Editing a nanobody against a STAS/SEC14 domain-containing protein

The target, a STAS/SEC14 domain-containing protein or one domain of it: MKISTTQKRLEELSEIKYEVHIGKSSEVNYLEIMVLKFMGVYGFGSTGNSDAIFMRAIGEAVLEAWEPGALIIDLSELSYEWGDQLEYVFGMGSYKYRDMPFPIALIVGDKSEEAIRTLLVGIKSTKGLNEIGWVFKEISDAWNYIETKLKEYDSQKLL

The starting nanobody: QVQLQESGGGLVQAGGSLTLSCAVSGLLYRLLVDGWFRQAPGKEREFVAAIVLFNGATYYTDSVKGRFTISRDNAKNTVFLQMNSLKPEDTAVYYCAALERFSLDLIEEPDDYDYWGQGTQVTVSS

Here is the predicted structure of the unmutated complex.
């Protein structure tokens, strides 16, 4: 029997870079909030499918490694114009955190804001980011949203 | 195949409270939104509340804000609708529904939901 294998690296899927930053929740001081930042260019249309796979795989790995109580996905330095598979990325952690609330917020930047808005509201929609309720342009607003959700869940004994 | 089963309906006096449950089973990895709709006699099915599975974000029709709370127990794959301060106008058949994708324009539209329960009657007496 001949066994044939080919070496693979996750970096073959995408040129997108990532950073993980962790801070302590001020409202629920035994929990941490992770900021997972992606930087680079998300491919147009189906070209971006491997980028979504990479981002989701990285997300699952870092959530397993550091196990935060909440997540901010920072897309402020990601160029994104079109691709339905970006929605797949937002599901990171769904299985790991299936037994507890796991709030997630997004940060968008100039090169991703409109595309993310239309992805989440509809191409012909005039609804803004504030109507989505968990997508922001600034880290401080996203952080405040997460703190509010964590405080709410803590008061309900859900954490 | 996704299946939805509501429970918890009944008769309640105005000002009272009631909790509806919806057990969800099947291919759950494809679901992004769980929602509650209601239909009063002679009326169209209308949106009540929705919850986004991956981050817990919630949305409500204006007439129930502050009175109704949607929540989900992910371990049991069960969605709840806590209804407080009930009014006779809340009388309806309540339906649980599931949607395979999130879009703010889709979550309030019954025709866009992929799966439906059979409904549970809520009657609020004056």
């Amino acid at each position: 029997m001949k066994i044939s294998t080919t070496q693979k690296r996750l970096e073959e899927l995408s040129e997108i870079k990532y950073e993980v930053h962790i801070g302590k929740s001020s409202e629920v001081n035994y929990l941490e909030i992770m900021v997972l930042k992606f930087m680079g260019v998300y491919g147009f249309g189906s070209t971006g499918n491997s980028d979504a796979i990479f981002m989701r795989a990285i997300g699952e790995a870092v959530l397993e490694a550091w196990e935060p109580g909440a997540l901010i996905i920072d897309l402020s330095e990601l160029s994104y114009e079109w691709g339905d598979q970006l929605e797949y990325v937002f599901g990171m952690g769904s299985y790991k955190y299936r037994d507890m609330p796991f709030p997630i917020a997004l940060i968008v930047g100039d090169k991703s804001e409109e595309a993310i808005r239309t992805l989440l509201v509809g191409i012909k929609s005039t609804k803004g980011l504030n109507e989505i309720g968990w997508v922001f342009k600034e880290i401080s607003d996203a952080w405040n949203y997460i703190e509010t959700k964590l405080k709410e869940y803590d008061s309900q004994k859900l954490l | 195949q996704v299946q939805l089963q509501e429970s918890g309906g009944g008769l309640v006096q105005a000002g009272g409270s009631l909790t509806l449950s919806c057990a969800v089973s099947g291919l759950l990895y494809r679901l992004l939104v769980d929602g509650w709709f209601r239909q009063a006699p002679g009326k169209e099915r209308e949106f009540v509340a929705a919850i986004v599975l991956f981050n817990g974000a919630t949305y409500y029709t204006d007439s129930v804000k502050g009175r109704f709370t949607i929540s989900r127990d992910n371990a049991k794959n069960t969605v709840f609708l806590q209804m407080n301060s009930l009014k006779p106008e809340d009388t309806a058949v309540y339906y649980c529904a599931a949607l395979e994708r999130f879009s703010l324009d889709l979550i309030e539209e019954p025709d866009d939901y992929d799966y439906w329960g059979q409904g549970t009657q809520v009657t609020v007496s004056s």

The site combines helical residues of the target, including Glu87, Phe90, Leu120, Val121 and Ile132, with Ile104 on a strand and loop residues such as Arg98, Lys127 and Trp134. The nanobody meets it mainly through CDR2 and CDR3, with smaller contacts from CDR1 and the framework. Numbering runs sequentially along each chain.

All structures and effects here come from prediction and may not reflect real binding. Each round edits the binder and is compared with the incumbent, the best design so far.

Round 1 combines G56D and Y59L in CDR2. Gly56 only grazes the target's Lys149 and Tyr153, while Tyr59 rests against its Ile132 and hydrogen-bonds to that residue's backbone and to Trp134. The bottom line on the pair is far poorer predicted binding, with no reliable placement. Leucine cannot make the tyrosine's side-chain hydrogen bonds, and aspartate may not fit where glycine does, but the two effects cannot be separated.

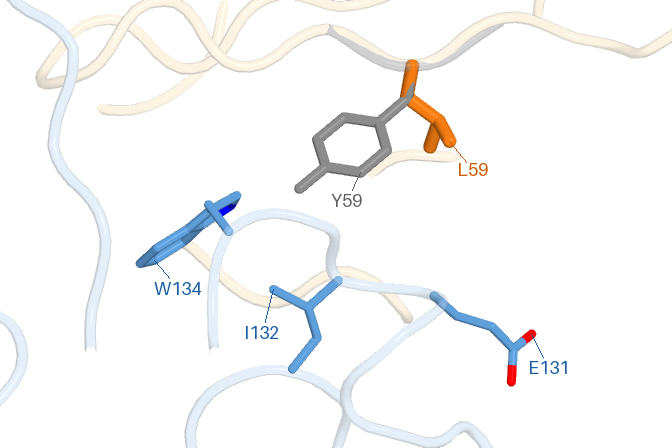
Y59L overlaid on the earlier pose near Glu131, Ile132 and Trp134, with the old side chain gray, the new one orange and target residues blue. In every panel, a dashed line is a polar contact in that particular model; only those that persist from model to model count as bonds in the text.

Round 2 pairs L28I in CDR1 with S103V in CDR3. Leu28 has no lasting target contact, and Ser103 hydrogen-bonds to the backbone of the target's Val121. With both in place, the binder is predicted to outperform the incumbent, and it takes over. Ile28 stays out of contact, Val103 trades the hydrogen bond for packing against Val121, and the binder's Phe102 reaches the target's Ile132. Added hydrophobic contact is a plausible reason, though neither edit is tested alone.

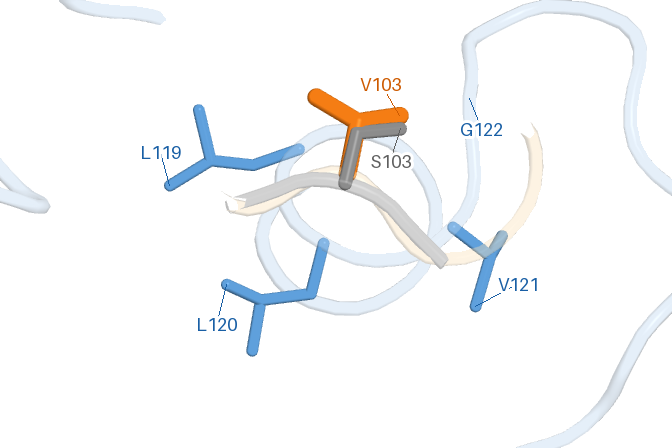
S103V beside the target's Leu119, Leu120, Val121 and Gly122.

Round 3 makes F54D in CDR2 and L104I in CDR3. Phe54 lies against the target's Phe90 and Trp134. The binder's Leu104 nestles among the target's Val121, Lys127, Glu131 and Ile132, with a main-chain hydrogen bond to Leu120. According to the model, the pair sharply decreases binding, leaving no trustworthy pose. A charge against aromatic rings could be responsible, as could isoleucine's different branching.

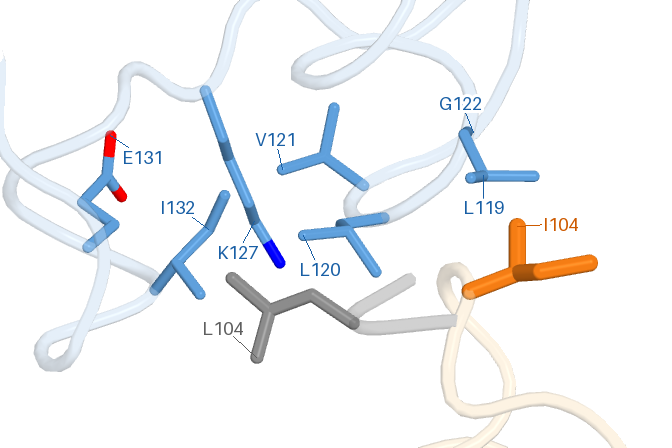
L104I overlaid on the earlier pose, with the target's Leu119 to Gly122, Lys127, Glu131 and Ile132.

Round 4 tries F54V, again replacing the ring that meets the target's Phe90 and Trp134. What it produces is much weaker predicted binding, and the complex cannot be modelled with confidence. Valine is hydrophobic too, so the position probably also needs phenylalanine's size or flat face.

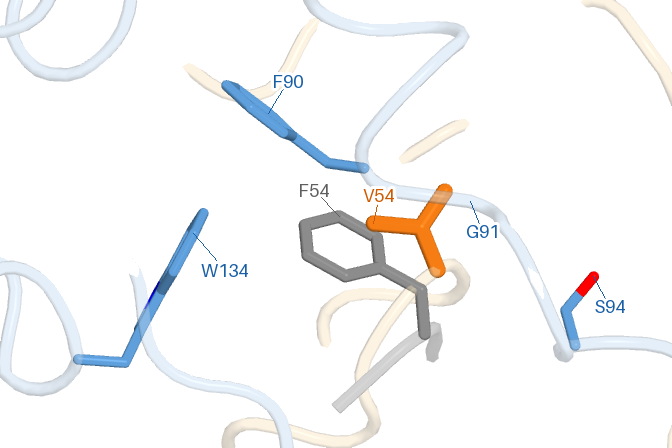
F54V with the target's Phe90, Gly91, Ser94 and Trp134.

Round 5 is R30S in CDR1, where the arginine has no persistent target contact. The bottom line is essentially unaffected predicted binding, and the incumbent stays. Serine makes no lasting contact either, so in this design the position seems to matter little.

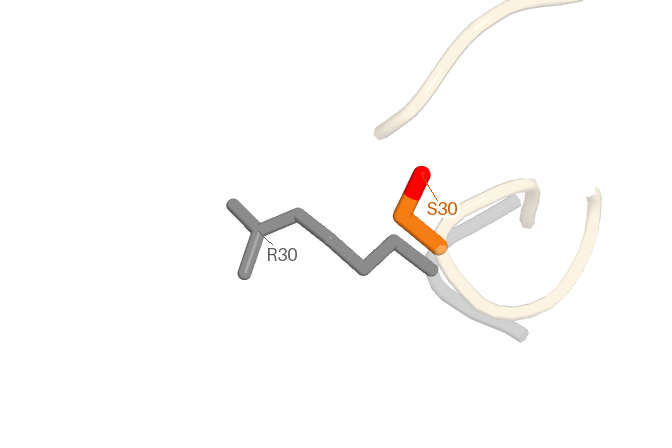
R30S, with no target residue close enough to draw.

Round 6 makes D114N at a CDR3 residue that does not engage the target. With it in place, the binder is expected to roughly match the incumbent, which is kept. Asn114 is also unengaged, suggesting that the lost charge was doing little for the interface.

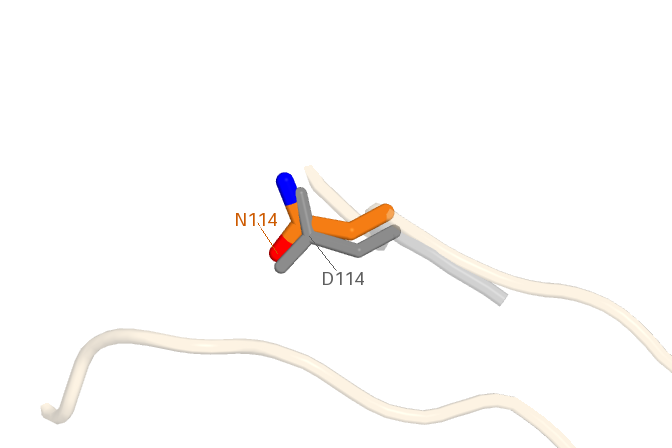
D114N, with no target residue within drawing range.

Round 7 combines L53V in CDR2 and D112E in CDR3, neither original residue being in regular contact with the target. According to the model, they leave binding about the same, and they are not kept. The new side chains also stay clear. The binder's Ala75 and Asp105 gain packing against the target's Asp99 and Lys127 respectively, to no evident benefit.

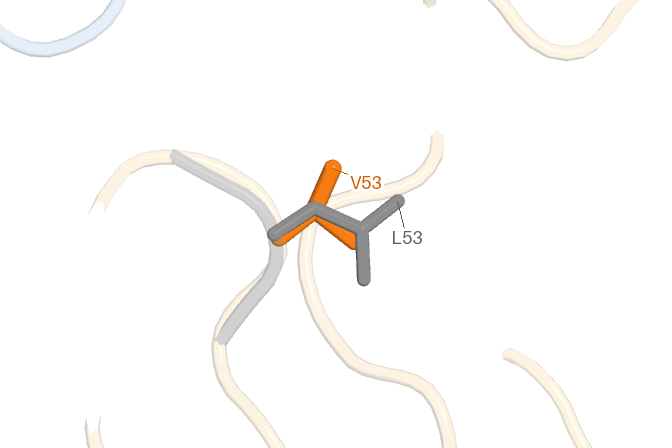
L53V, with no target residue near enough to show.

Round 8 is D111E, at another CDR3 residue without a stable target contact. It produces practically unaltered predicted binding, so the incumbent stands. Glu111 finds no partner, and the binder's Phe102 loses touch with the target's Ile132, a contact that therefore looks dispensable.

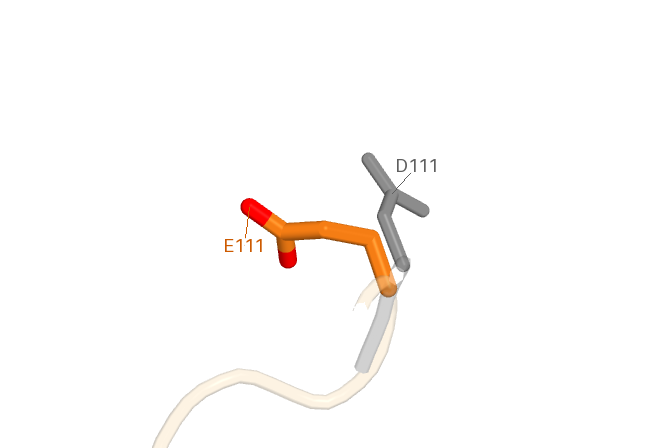
D111E, with no target residue close enough to appear.

Round 9 makes N55I in CDR2. Asn55 sits against the target's Ile104 and hydrogen-bonds to its backbone. The bottom line is poorer predicted binding, and the edit is dropped. Ile55 touches the target's Ile104 and Trp134 but cannot form that bond. The binder's Phe54 shifts from Phe90 and Trp134 to the target's Gly93, Ser94 and Phe102, and framework Asn74 loses the target's Arg98. The asparagine's bond may be what holds this loop in register.

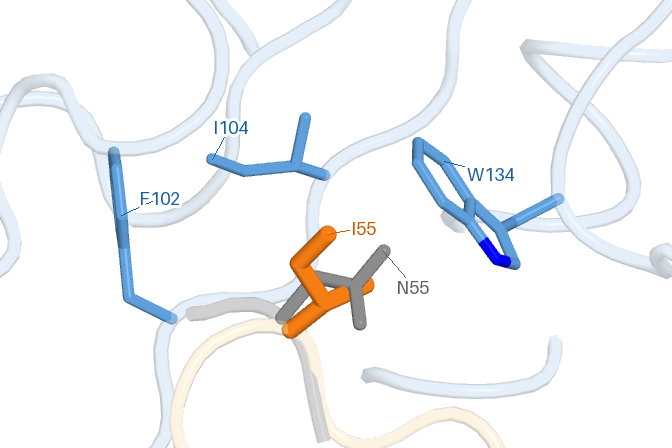
N55I with the target's Phe102, Ile104 and Trp134.

Round 10 tries L104R, replacing the leucine set among the target's Val121, Lys127, Glu131 and Ile132. With arginine there, the binder is predicted to fall far short of the incumbent and finds no dependable pose. Although Glu131 might seem a partner, the long, charged side chain probably suits neither the hydrophobic residues nor the neighbouring lysine.

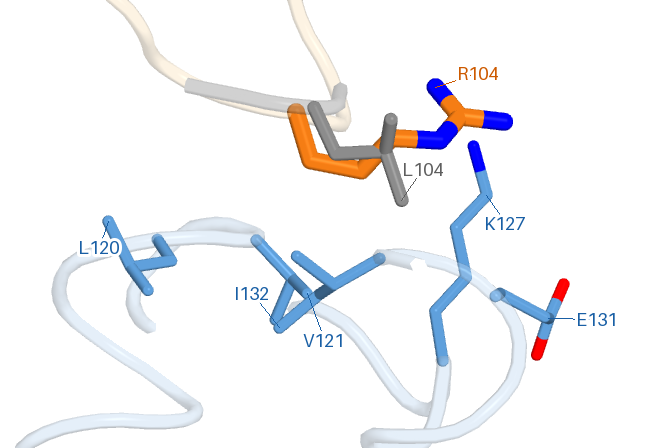
L104R overlaid on the earlier pose, with the target's Leu120, Val121, Lys127, Glu131 and Ile132.

Round 11 makes F54D by itself, at the contact with the target's Phe90 and Trp134. According to the model, it greatly decreases binding, and no convincing complex emerges. Like valine, aspartate lacks the ring, and it adds a charge that is costly to bury. This edit is enough to account for round 3, which leaves the effect of L104I unknown.

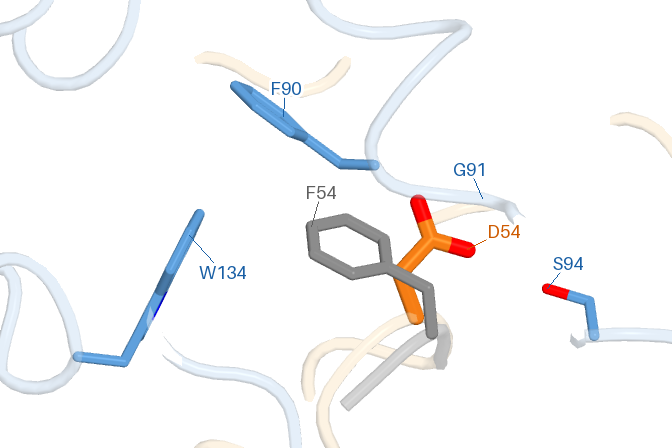
F54D overlaid on the earlier pose, with the target's Phe90, Gly91, Ser94 and Trp134.

Round 12 is N55K, replacing the asparagine bonded to the backbone of the target's Ile104. What it produces is far weaker predicted binding, with the nanobody's position uncertain. Lysine can donate hydrogen bonds, but is probably too long and too strongly charged for this spot.

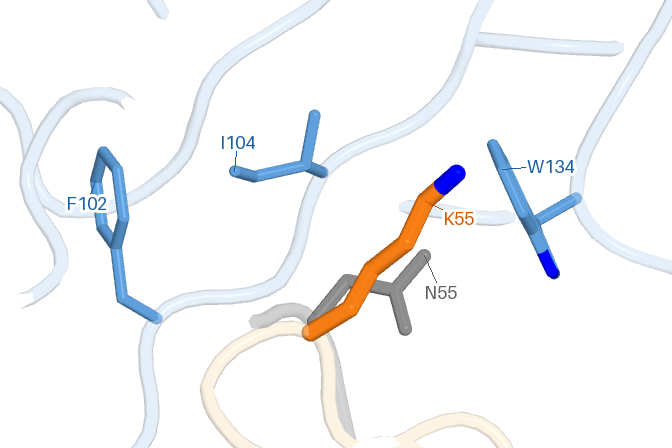
N55K overlaid on the earlier pose, with the target's Phe102, Ile104 and Trp134.

Round 13 makes N55D at that same contact with the target's Ile104. The bottom line is much poorer predicted binding, again without a credible pose. Aspartate keeps asparagine's shape but gains a charge and cannot donate a hydrogen bond. Taken together, the substitutions here suggest a need for a compact, neutral donor.

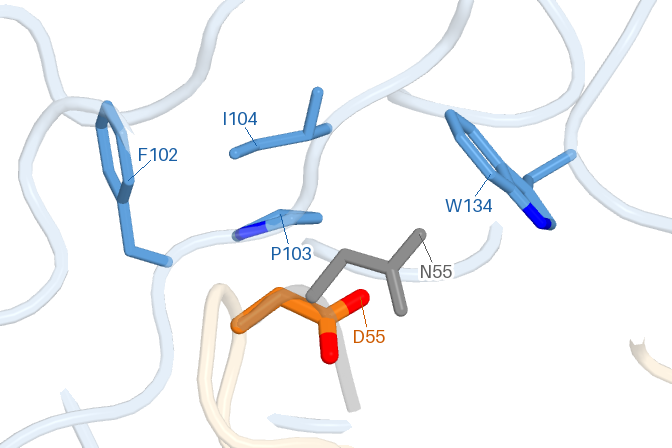
N55D with the target's Phe102, Pro103, Ile104 and Trp134.

Round 14 is L32G in CDR1, where the leucine now only brushes the target's Glu87. With glycine in place, the binder is predicted to outperform the incumbent and replaces it. Gly32 has no lasting contact. The binder's Ala75 gains the target's Asp99 and its Phe102 loses Ile132, but both shifts have appeared before without benefit. The contacts do not explain the gain; perhaps glycine lets the loop settle more comfortably.

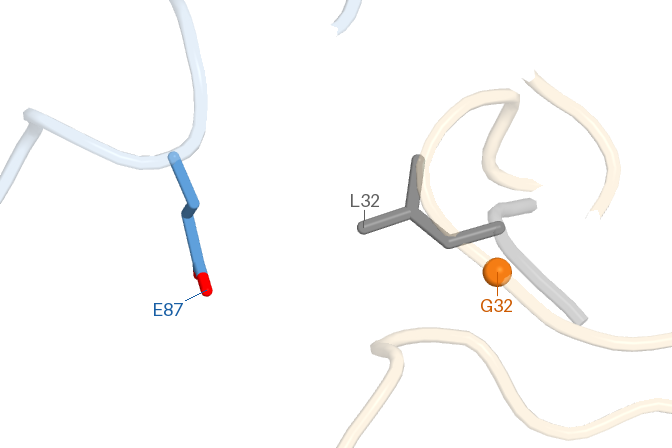
L32G near the target's Glu87.

Round 15 makes R30S on the Gly32 design, in which Arg30 just grazes the target's Ser94. According to the model, it increases binding, and the edit is carried forward. Ser30 grazes Ser94 too, and the binder's Ala75 now packs against the target's Arg98. The same edit was neutral in round 5, so its value seems to depend on the surrounding loop, though the contacts give no clear mechanism.

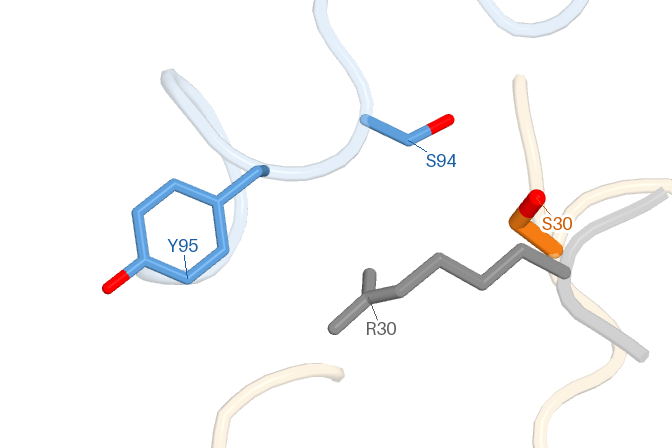
R30S near the target's Ser94 and Tyr95.

The best design carries L28I, R30S, L32G and S103V. It is predicted to bind far better than the starting nanobody, with a confidently modelled interface.

Its sequence: QVQLQESGGGLVQAGGSLTLSCAVSGLIYSLGVDGWFRQAPGKEREFVAAIVLFNGATYYTDSVKGRFTISRDNAKNTVFLQMNSLKPEDTAVYYCAALERFVLDLIEEPDDYDYWGQGTQVTVSS

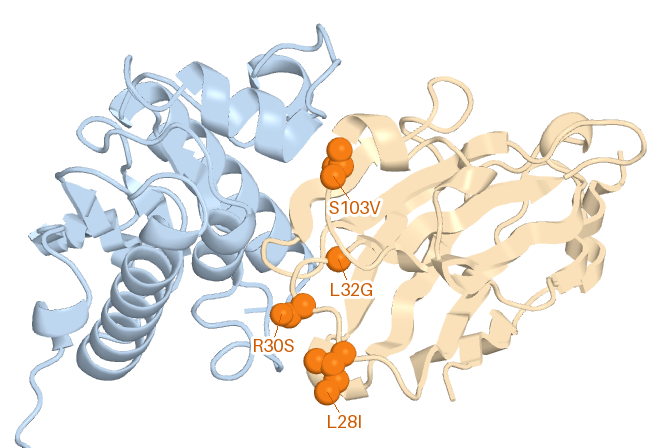
The final complex, with the target pale blue, the binder pale orange and side chains that differ from the start as orange spheres.

Against this target, the predictions favor a large aromatic side chain at binder position 54, facing Phe90 and Trp134, and asparagine at 55, bonding to the backbone of the target's Ile104. In CDR3 they favor leucine at 104 and probably valine at 103, both against the target's Val121. Tyr59, which bonds to the target's Ile132 and Trp134, looks worth keeping, although it was changed only together with Gly56.

Other binder contacts in the final model are untested: Phe102 against the target's Leu120 and Trp134, Asp105 and Arg101 in salt bridges with its Lys127 and Glu87 respectively, Leu31 against Glu87, and framework Asn74 and Ala75 at Arg98. At the edge of the interface, the predictions favor small CDR1 residues, glycine at 32 and, alongside it, serine at 30, while conservative edits at 53, 111, 112 and 114 make little difference. They argue against shrinking Phe54, making position 55 hydrophobic, or introducing the charges tried at 54, 55 and 104.